The starting design is an 86-residue helical minibinder with no well-defined position on its target, a YtzH-like protein from Bacillaceae (the sequence may cover just one domain). All structures and binding effects here are computed rather than measured, and they may be mistaken.

Target sequence: MPLSTNDKLSLIKDLLRSHQSEHFLTRNEREQLTQLLSNLADETTLDSRISDTISQISSANYTDTLDAQAVNMWIEQL

Starting binder: EEEEEEEDEEEERERALRMLRRMIRAKRRLRRNGSPDVVASARTLATEAFELIRFLFPGDPELFRLITSNIIDILELLREIRRRRQ

A model of the two together, with the target as the first chain:
């Protein structure tokens, strides 16, 4: 059985909390985040607010531009 | 009988998912606090996860990759904590 949408969101929040604590993600953690975000991008059941947040996280993760204020905001929005 | 096999497979996948969530949280705890209790818990978790991955490939490559990646991260954190205690 594949991961549920809520499972993926919970894992993404956990990774963002790691960034909150350490102010960076390791290469493996960025790949984990990329995999989860890519899988969510194919979901058609996402609320538009959640979908927008996922898109913002994806862009920042791809460019390695995660910052503390954005991460805090995204955790609250998810 | 087929239904029982499907329920067992679904149960194993849920176990793997719970393991993955625990490992991600364990990494965060290790980074904040390398106390003996946190270290022991993370080591136990990595061992349990390693025993689980045999049942994920080739059937669940997504979970296999995620869990394996987290095992590596935890082991690297444990190695770093050991170095700092010396």
């Amino acid at each position: 059985m594949p991961l549920s949408t809520n499972d993926k969101l919970s894992l993404i929040k956990d990774l963002l909390r790691s960034h909150q604590s350490e102010h960076f993600l390791t290469r493996n953690e960025r790949e984990q985040l990329t995999q989860l975000l890519s899988n969510l991008a194919d979901e058609t059941t996402l609320d538009s607010r959640i979908s927008d947040t996922i898109s913002q996280i994806s862009s920042a993760n791809y460019t390695d531009t995660l910052d503390a204020q954005a991460v805090n905001m995204w955790i609250e929005q998810l | 009988e087929e239904e029982e096999e499907e329920e067992d497979e679904e149960e194993e996948r849920e176990r793997a998912l719970r393991m993955l969530r625990r490992m991600i949280r364990a990494k965060r705890r290790l980074r904040r606090n390398g106390s003996p209790d946190v270290v022991a818990s993370a080591r136990t978790l990595a061992t349990e996860a390693f025993e689980l991955i045999r049942f994920l490939f080739p059937g669940d490559p997504e979970l296999f990759r995620l869990i394996t990646s987290n095992i590596i991260d935890i082991l690297e954190l444990l190695r770093e904590i050991r170095r700092r205690r010396q």

Each candidate is compared with the parent, the best design up to that point. Substitutions are always in the binder.

## Candidate 1: L20->I

There is reason to expect that L20->I makes binding neither stronger nor weaker. Isoleucine keeps this helix 1 position hydrophobic and moves the side chain's branch closer to the backbone. Neither version settles into a reliable pose, so there are no contacts to compare. The starting design remains the parent.

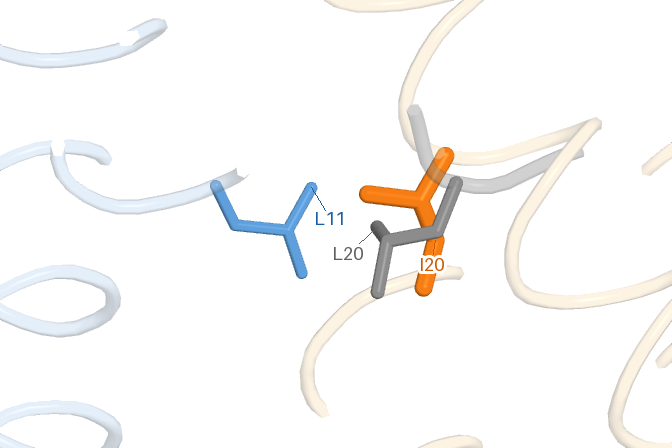
L20->I near target L11, with the old side chain in gray, the new one in orange and target residues in blue. Dashes in these pictures mark polar contacts in a single prediction; the text counts only contacts that most of the models share.

## Candidate 2: L66->Y

Introduced into this binder, L66->Y is predicted to be a neutral change for binding. The parent has no dependable placement, whereas the variant rests its tyrosine, on helix 3, against target L3, Q32, Q35 and L36. An aromatic ring can evidently fit this partly hydrophobic patch, but it brings no clear advantage and is not kept.

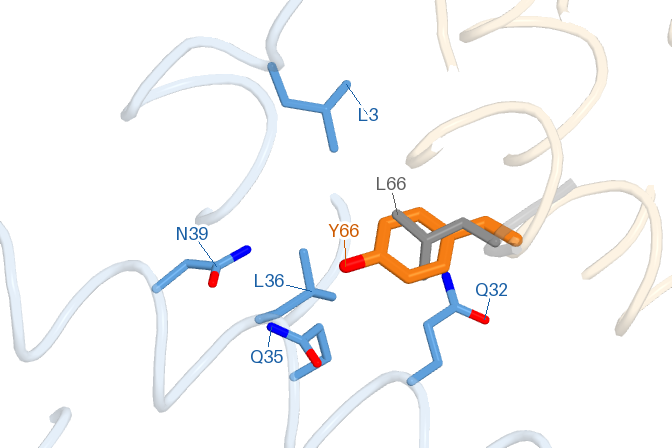
L66->Y with target L3, Q32, Q35, L36 and N39.

## Candidate 3: L20->I + A26->I

If L20->I + A26->I goes ahead, the parent is expected to be outperformed as a binder. The design now takes a defined pose, with I20 against target L11, a natural hydrophobic pairing. I26, also on helix 1, has no lasting contact with the target.

Since L20->I alone changed little, I26 seems to contribute, either by itself or together with I20. It may influence how the binder's helices pack, though the contacts do not show this. Both substitutions enter the new parent.

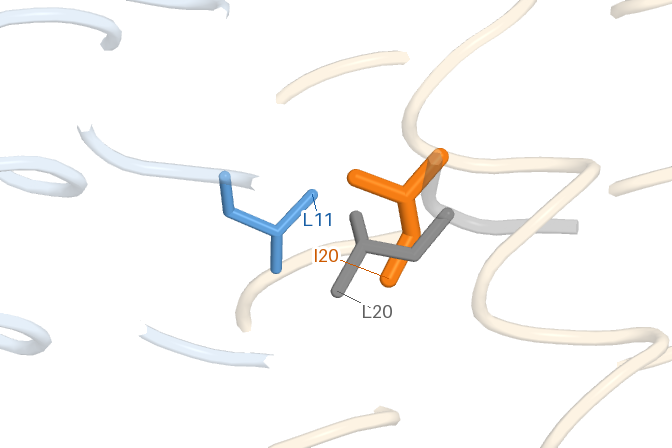
L20->I with target L11.

## Candidate 4: L17->W + I20->L

Against the parent, the L17->W + I20->L variant loses on predicted affinity. In the parent, binder L17 lies against target D7 and L11, and I20 also meets L11. The variant can no longer be placed with confidence. Tryptophan may be too bulky here, or the return to leucine may spoil the fit at position 20. The pair cannot separate these explanations, and it is discarded.

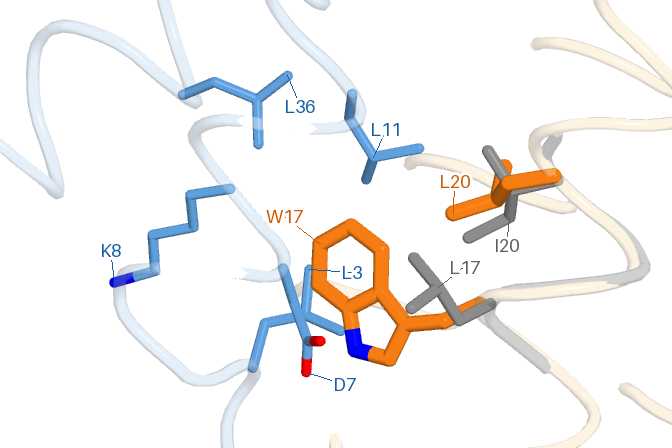
L17->W + I20->L laid onto the parent's pose, with target L3, D7, K8, L11 and L36.

## Candidate 5: I20->L + D60->M

With I20->L + D60->M, the computed affinity for the target falls. Binder D60, in a loop, only grazes target M1 and P2 in the parent, while I20 sits on L11. The variant again lacks a defined pose. This candidate and the previous one both give up I20, which suggests that isoleucine matters in this background, although each carries a second substitution. The parent stands.

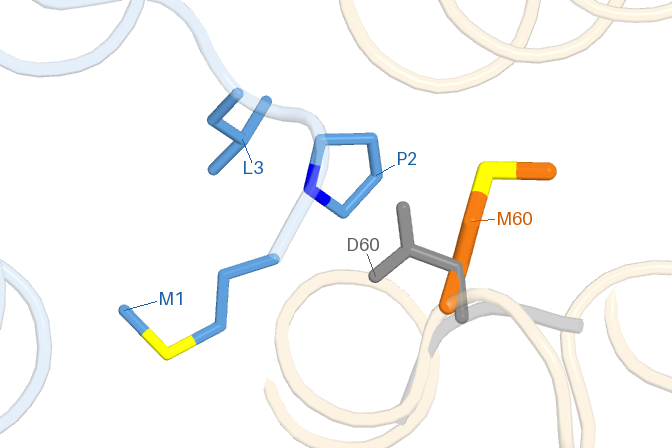
D60->M with target M1, P2 and L3.

## Candidate 6: L66->E

There is reason to expect that L66->E makes binding much weaker. Binder L66 nestles against target Q32 and L36, and with glutamate the pose becomes uncertain. Burying a carboxylate beside a leucine would strip away its water without offering an opposite charge. Together with the earlier tolerance of tyrosine, this suggests that the site wants a largely nonpolar side chain. L66 stays.

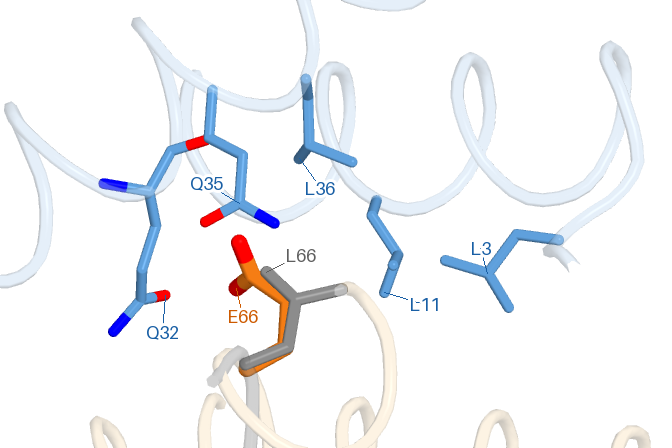
L66->E laid onto the parent's pose, with target L3, L11, Q32, Q35 and L36.

## Candidate 7: R13->E + L63->F

Introduced into this binder, R13->E + L63->F is a major setback for predicted binding. Both positions face the target's N-terminal loop. Binder R13, on helix 1, lies along target M1 and L3 and hydrogen-bonds to the backbone of P2, while L63, on helix 3, touches L3.

The variant has no reliable pose. Glutamate cannot donate arginine's hydrogen bond and would put negative charge near target D7, while phenylalanine changes the shape offered to L3. Either could be responsible, and neither is kept.

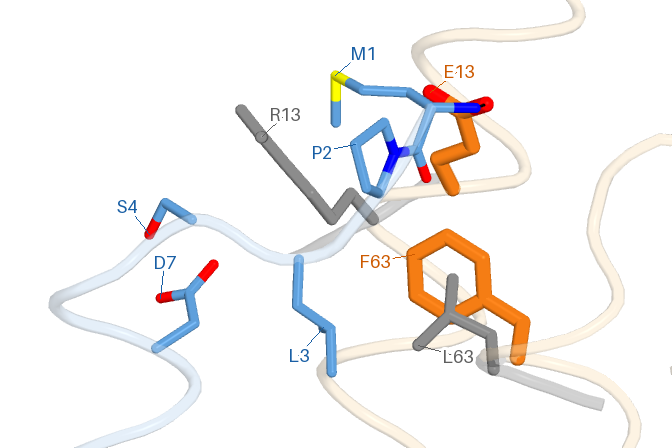
R13->E + L63->F with target M1, P2, L3, S4 and D7.

## Candidate 8: R28->Y + S69->N

If R28->Y + S69->N goes ahead, the parent is expected to remain by far the better binder. Binder R28, on helix 1, rests against target S21 and E22, and S69, on helix 3, against target Q32. The variant loses its defined placement. Tyrosine may be awkward at position 28, or asparagine may suit the surface at Q32 poorly, but their effects cannot be told apart. The parent is unchanged.

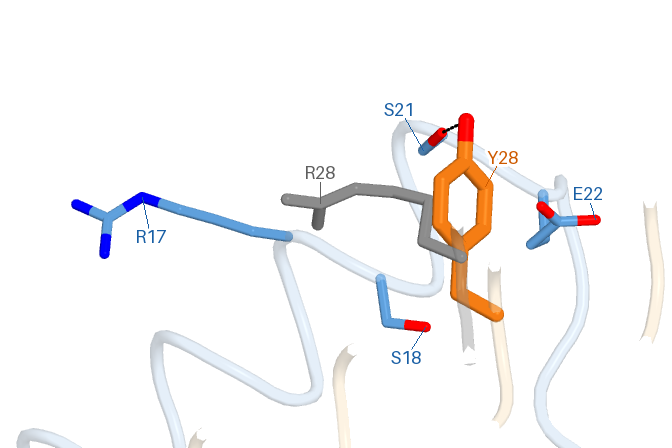
R28->Y with target R17, S18, S21 and E22.

## Candidate 9: R22->E + S69->L

Against the parent, the R22->E + S69->L variant wins on predicted affinity by a wide margin. Where serine reached only target Q32, L69 spreads over target N28, E31 and Q32. Polar residues like these still have methylene groups on which a leucine can rest. Elsewhere, binder R31 gains a salt bridge to target E22, and binder R65 gains a salt bridge to target E31 and a hydrogen bond to Q35.

Binder position 22, on helix 1, makes no steady contact before or after. L69 is therefore the more visible explanation, but the charge reversal could help indirectly. Both substitutions are carried forward.

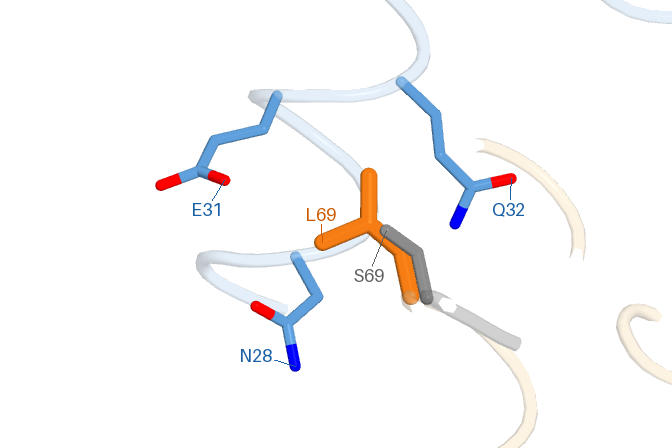
S69->L with target N28, E31 and Q32.

## Candidate 10: D60->S

With D60->S, the predicted affinity stays about where it was. In the current parent, D60 hydrogen-bonds to the backbone of target M1, which the shorter serine only brushes. A bond at an exposed chain end competes with water, which may be why losing it costs so little. D60 is retained.

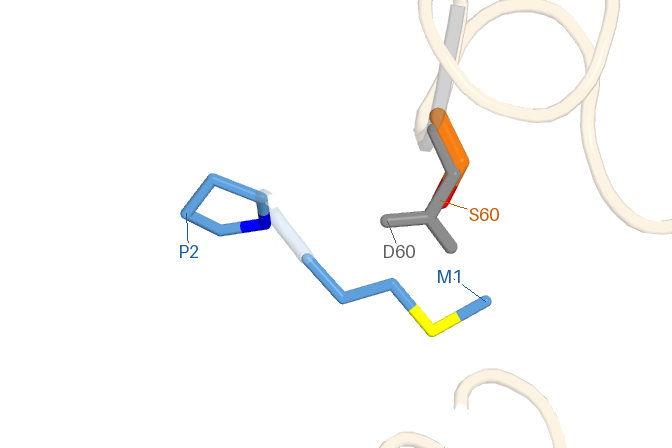
D60->S with target M1 and P2.

## Candidate 11: L63->Y

There is reason to expect that L63->Y leaves binding essentially unchanged. Tyrosine keeps leucine's contact with target L3, reaches P2 and hydrogen-bonds to the backbone of M1. As at position 60, bonding to the tip of the target seems to be worth little. The room for a ring here also points to R13->E as the likelier problem in candidate 7, although the parent has since changed. L63 stays.

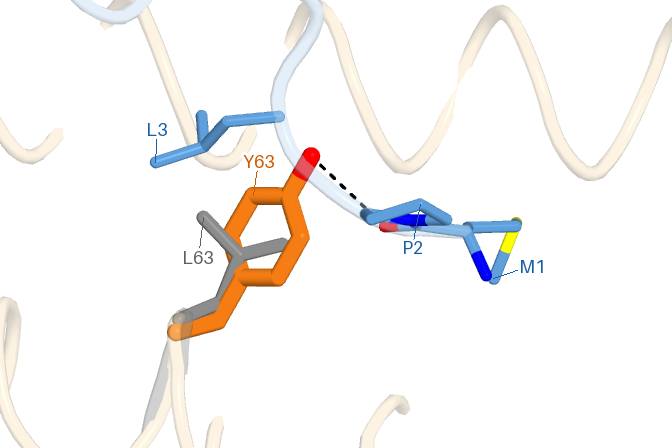
L63->Y with target M1, P2 and L3.

## Candidate 12: R32->S + L66->P

Introduced into this binder, R32->S + L66->P is predicted to be a severe setback for binding. Binder R32, on helix 1, hydrogen-bonds to the side chain and backbone of target S21 and forms a salt bridge with target E22, whereas serine holds no contact. L66 covers target Q32, Q35 and L36, but proline meets only Q32 and may also distort helix 3.

Binder R31 loses its salt bridge as well, and binder E62 trades its backbone hydrogen bond to target Q35 for contacts with P2 and L3. With contacts lost on both helices, neither substitution can be singled out, and both are dropped.

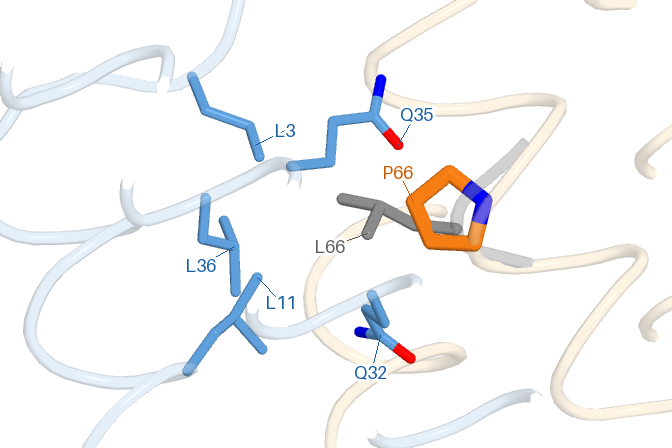
L66->P with target L3, L11, Q32, Q35 and L36.

## Candidate 13: R28->Y + L69->Q

If R28->Y + L69->Q goes ahead, the parent is predicted to stay the better binder. Y28 touches target S21 in addition to the E22 that arginine met. Q69 still lies on target N28 and Q32 but exchanges packing against E31 for a hydrogen bond. Binder E62 and L66 both lose contact with target Q35. Binder R21 gives up a hydrogen bond to target S10 and moves against L11, close to the like charge of target R17.

A polar amide may replace leucine's packing poorly. However, both candidates with an amide at position 69 also carry Y28, so the cause is unresolved. Neither substitution is kept.

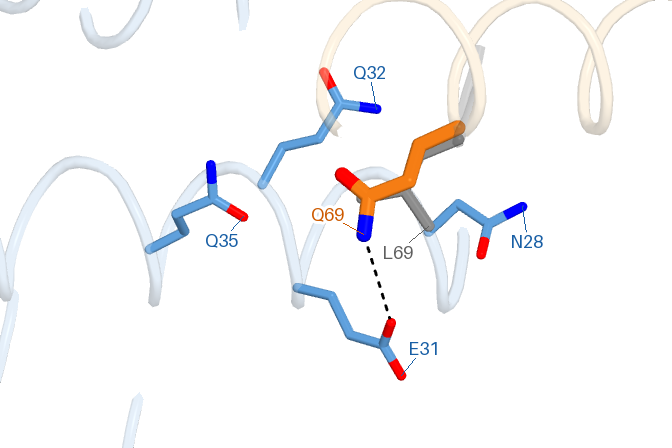
L69->Q with target N28, E31, Q32 and Q35.

## Candidate 14: R28->P

Against the parent, the R28->P variant wins on predicted affinity. Proline rests against target E22, as arginine did. Binder R21 again leaves target S10 for L11 and approaches R17, but the same shift accompanied a loss in candidate 13, so the contacts do not explain the gain. Proline usually disrupts helices, and here it might adjust the course of helix 1 favorably, or its compact ring might simply fit better. This variant becomes the parent.

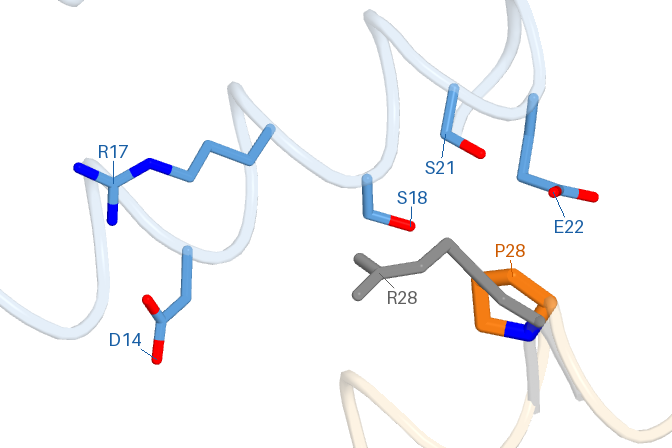
R28->P with target D14, R17, S18, S21 and E22.

## Candidate 15: E2->S + L17->V

With E2->S + L17->V, the modelled affinity holds roughly level. Binder position 2, in the N-terminal loop, has no stable contact in either form. The shorter V17 keeps target D7 but no longer reaches L11, while binder K27 gains contact with target E29. The packing of L17 on L11 thus looks dispensable, unless the other changes compensate. The parent is retained.

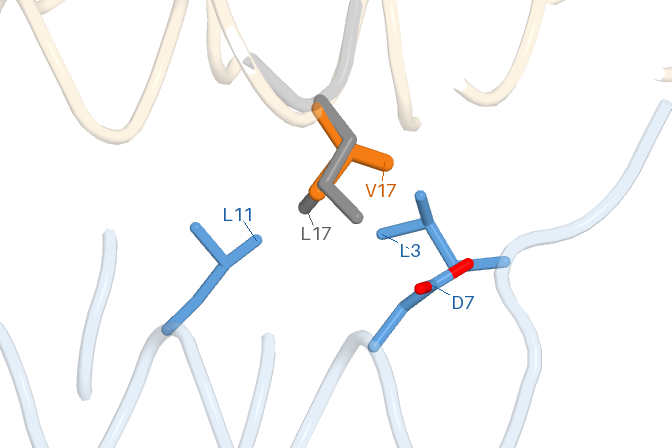
L17->V with target L3, D7 and L11.

## Candidate 16: E9->L + L17->V

There is reason to expect that E9->L + L17->V makes binding neither stronger nor weaker. Binder position 9, on helix 1, only skims target M1 as either glutamate or leucine, so the added hydrophobic surface finds little to cover. V17 again keeps target D7 and loses L11, and binder E62 picks up contact with target L3. This second tie supports the view that position 17 tolerates a smaller side chain. Neither substitution is adopted.

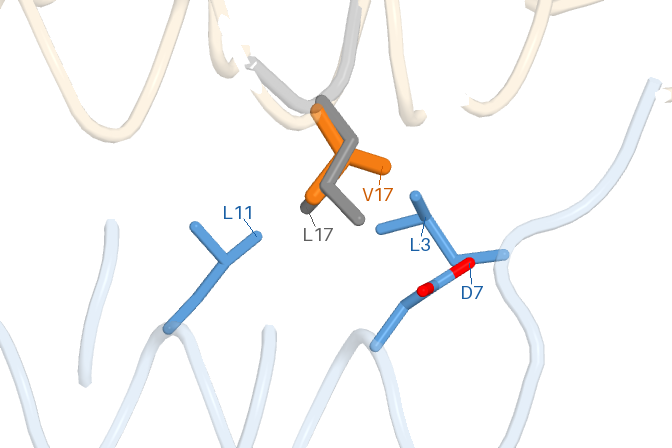
L17->V with target L3, D7 and L11.

## The resulting design

The best design is candidate 14, which carries L20->I + R22->E + A26->I + R28->P + S69->L. It has a confidently modelled interface and is predicted to bind far better than the starting design.

Final binder: EEEEEEEDEEEERERALRMIREMIRIKPRLRRNGSPDVVASARTLATEAFELIRFLFPGDPELFRLITLNIIDILELLREIRRRRQ

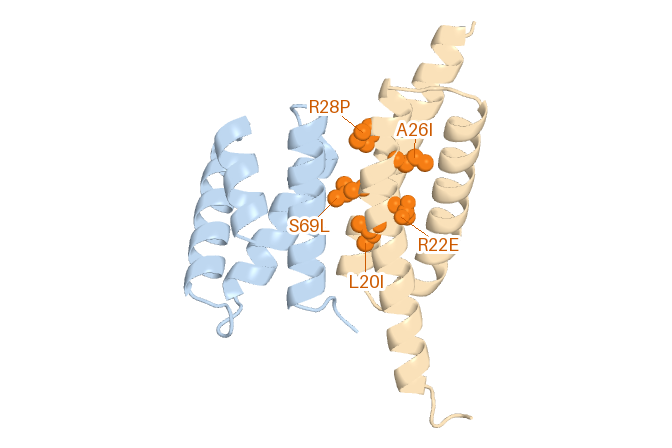
The whole final complex, with the target in pale blue, the binder in pale orange and the side chains that differ from the start as orange spheres.

## What this target wants

The predictions favor hydrophobic packing from two binder helices. On helix 1, L17 and I20 meet target L11, and I24 lies on D14 and L15. On helix 3, L63 meets target L3, L66 covers Q32, Q35 and L36, and L69 covers N28, E31 and Q32. Isoleucine at 20 and leucine at 66 and 69 are the best-supported choices, while valine at 17 and tyrosine at 63 appear tolerated.

Around this core, the models favor basic side chains facing the target's acidic ones. Binder R13 pairs with target D7, R21 and R25 with D14, K27 with E29, R31 with E22, and R65 with E31. Binder E62, N70 and D73 add hydrogen bonds along helix 3. Most of these were never varied, so their individual value is unknown. Proline is favored at binder position 28, and binder E22 and I26 are worth keeping because each arrived with a predicted gain, despite making no steady contact.

The predictions argue most directly against glutamate at 66. Proline at 66, glutamate at 13, tryptophan at 17, a return to leucine at 20, tyrosine at 28, serine at 32 and amides at 69 also warrant caution, though these lost only in pairs. Extra contacts with the target's first residues are expected to add little.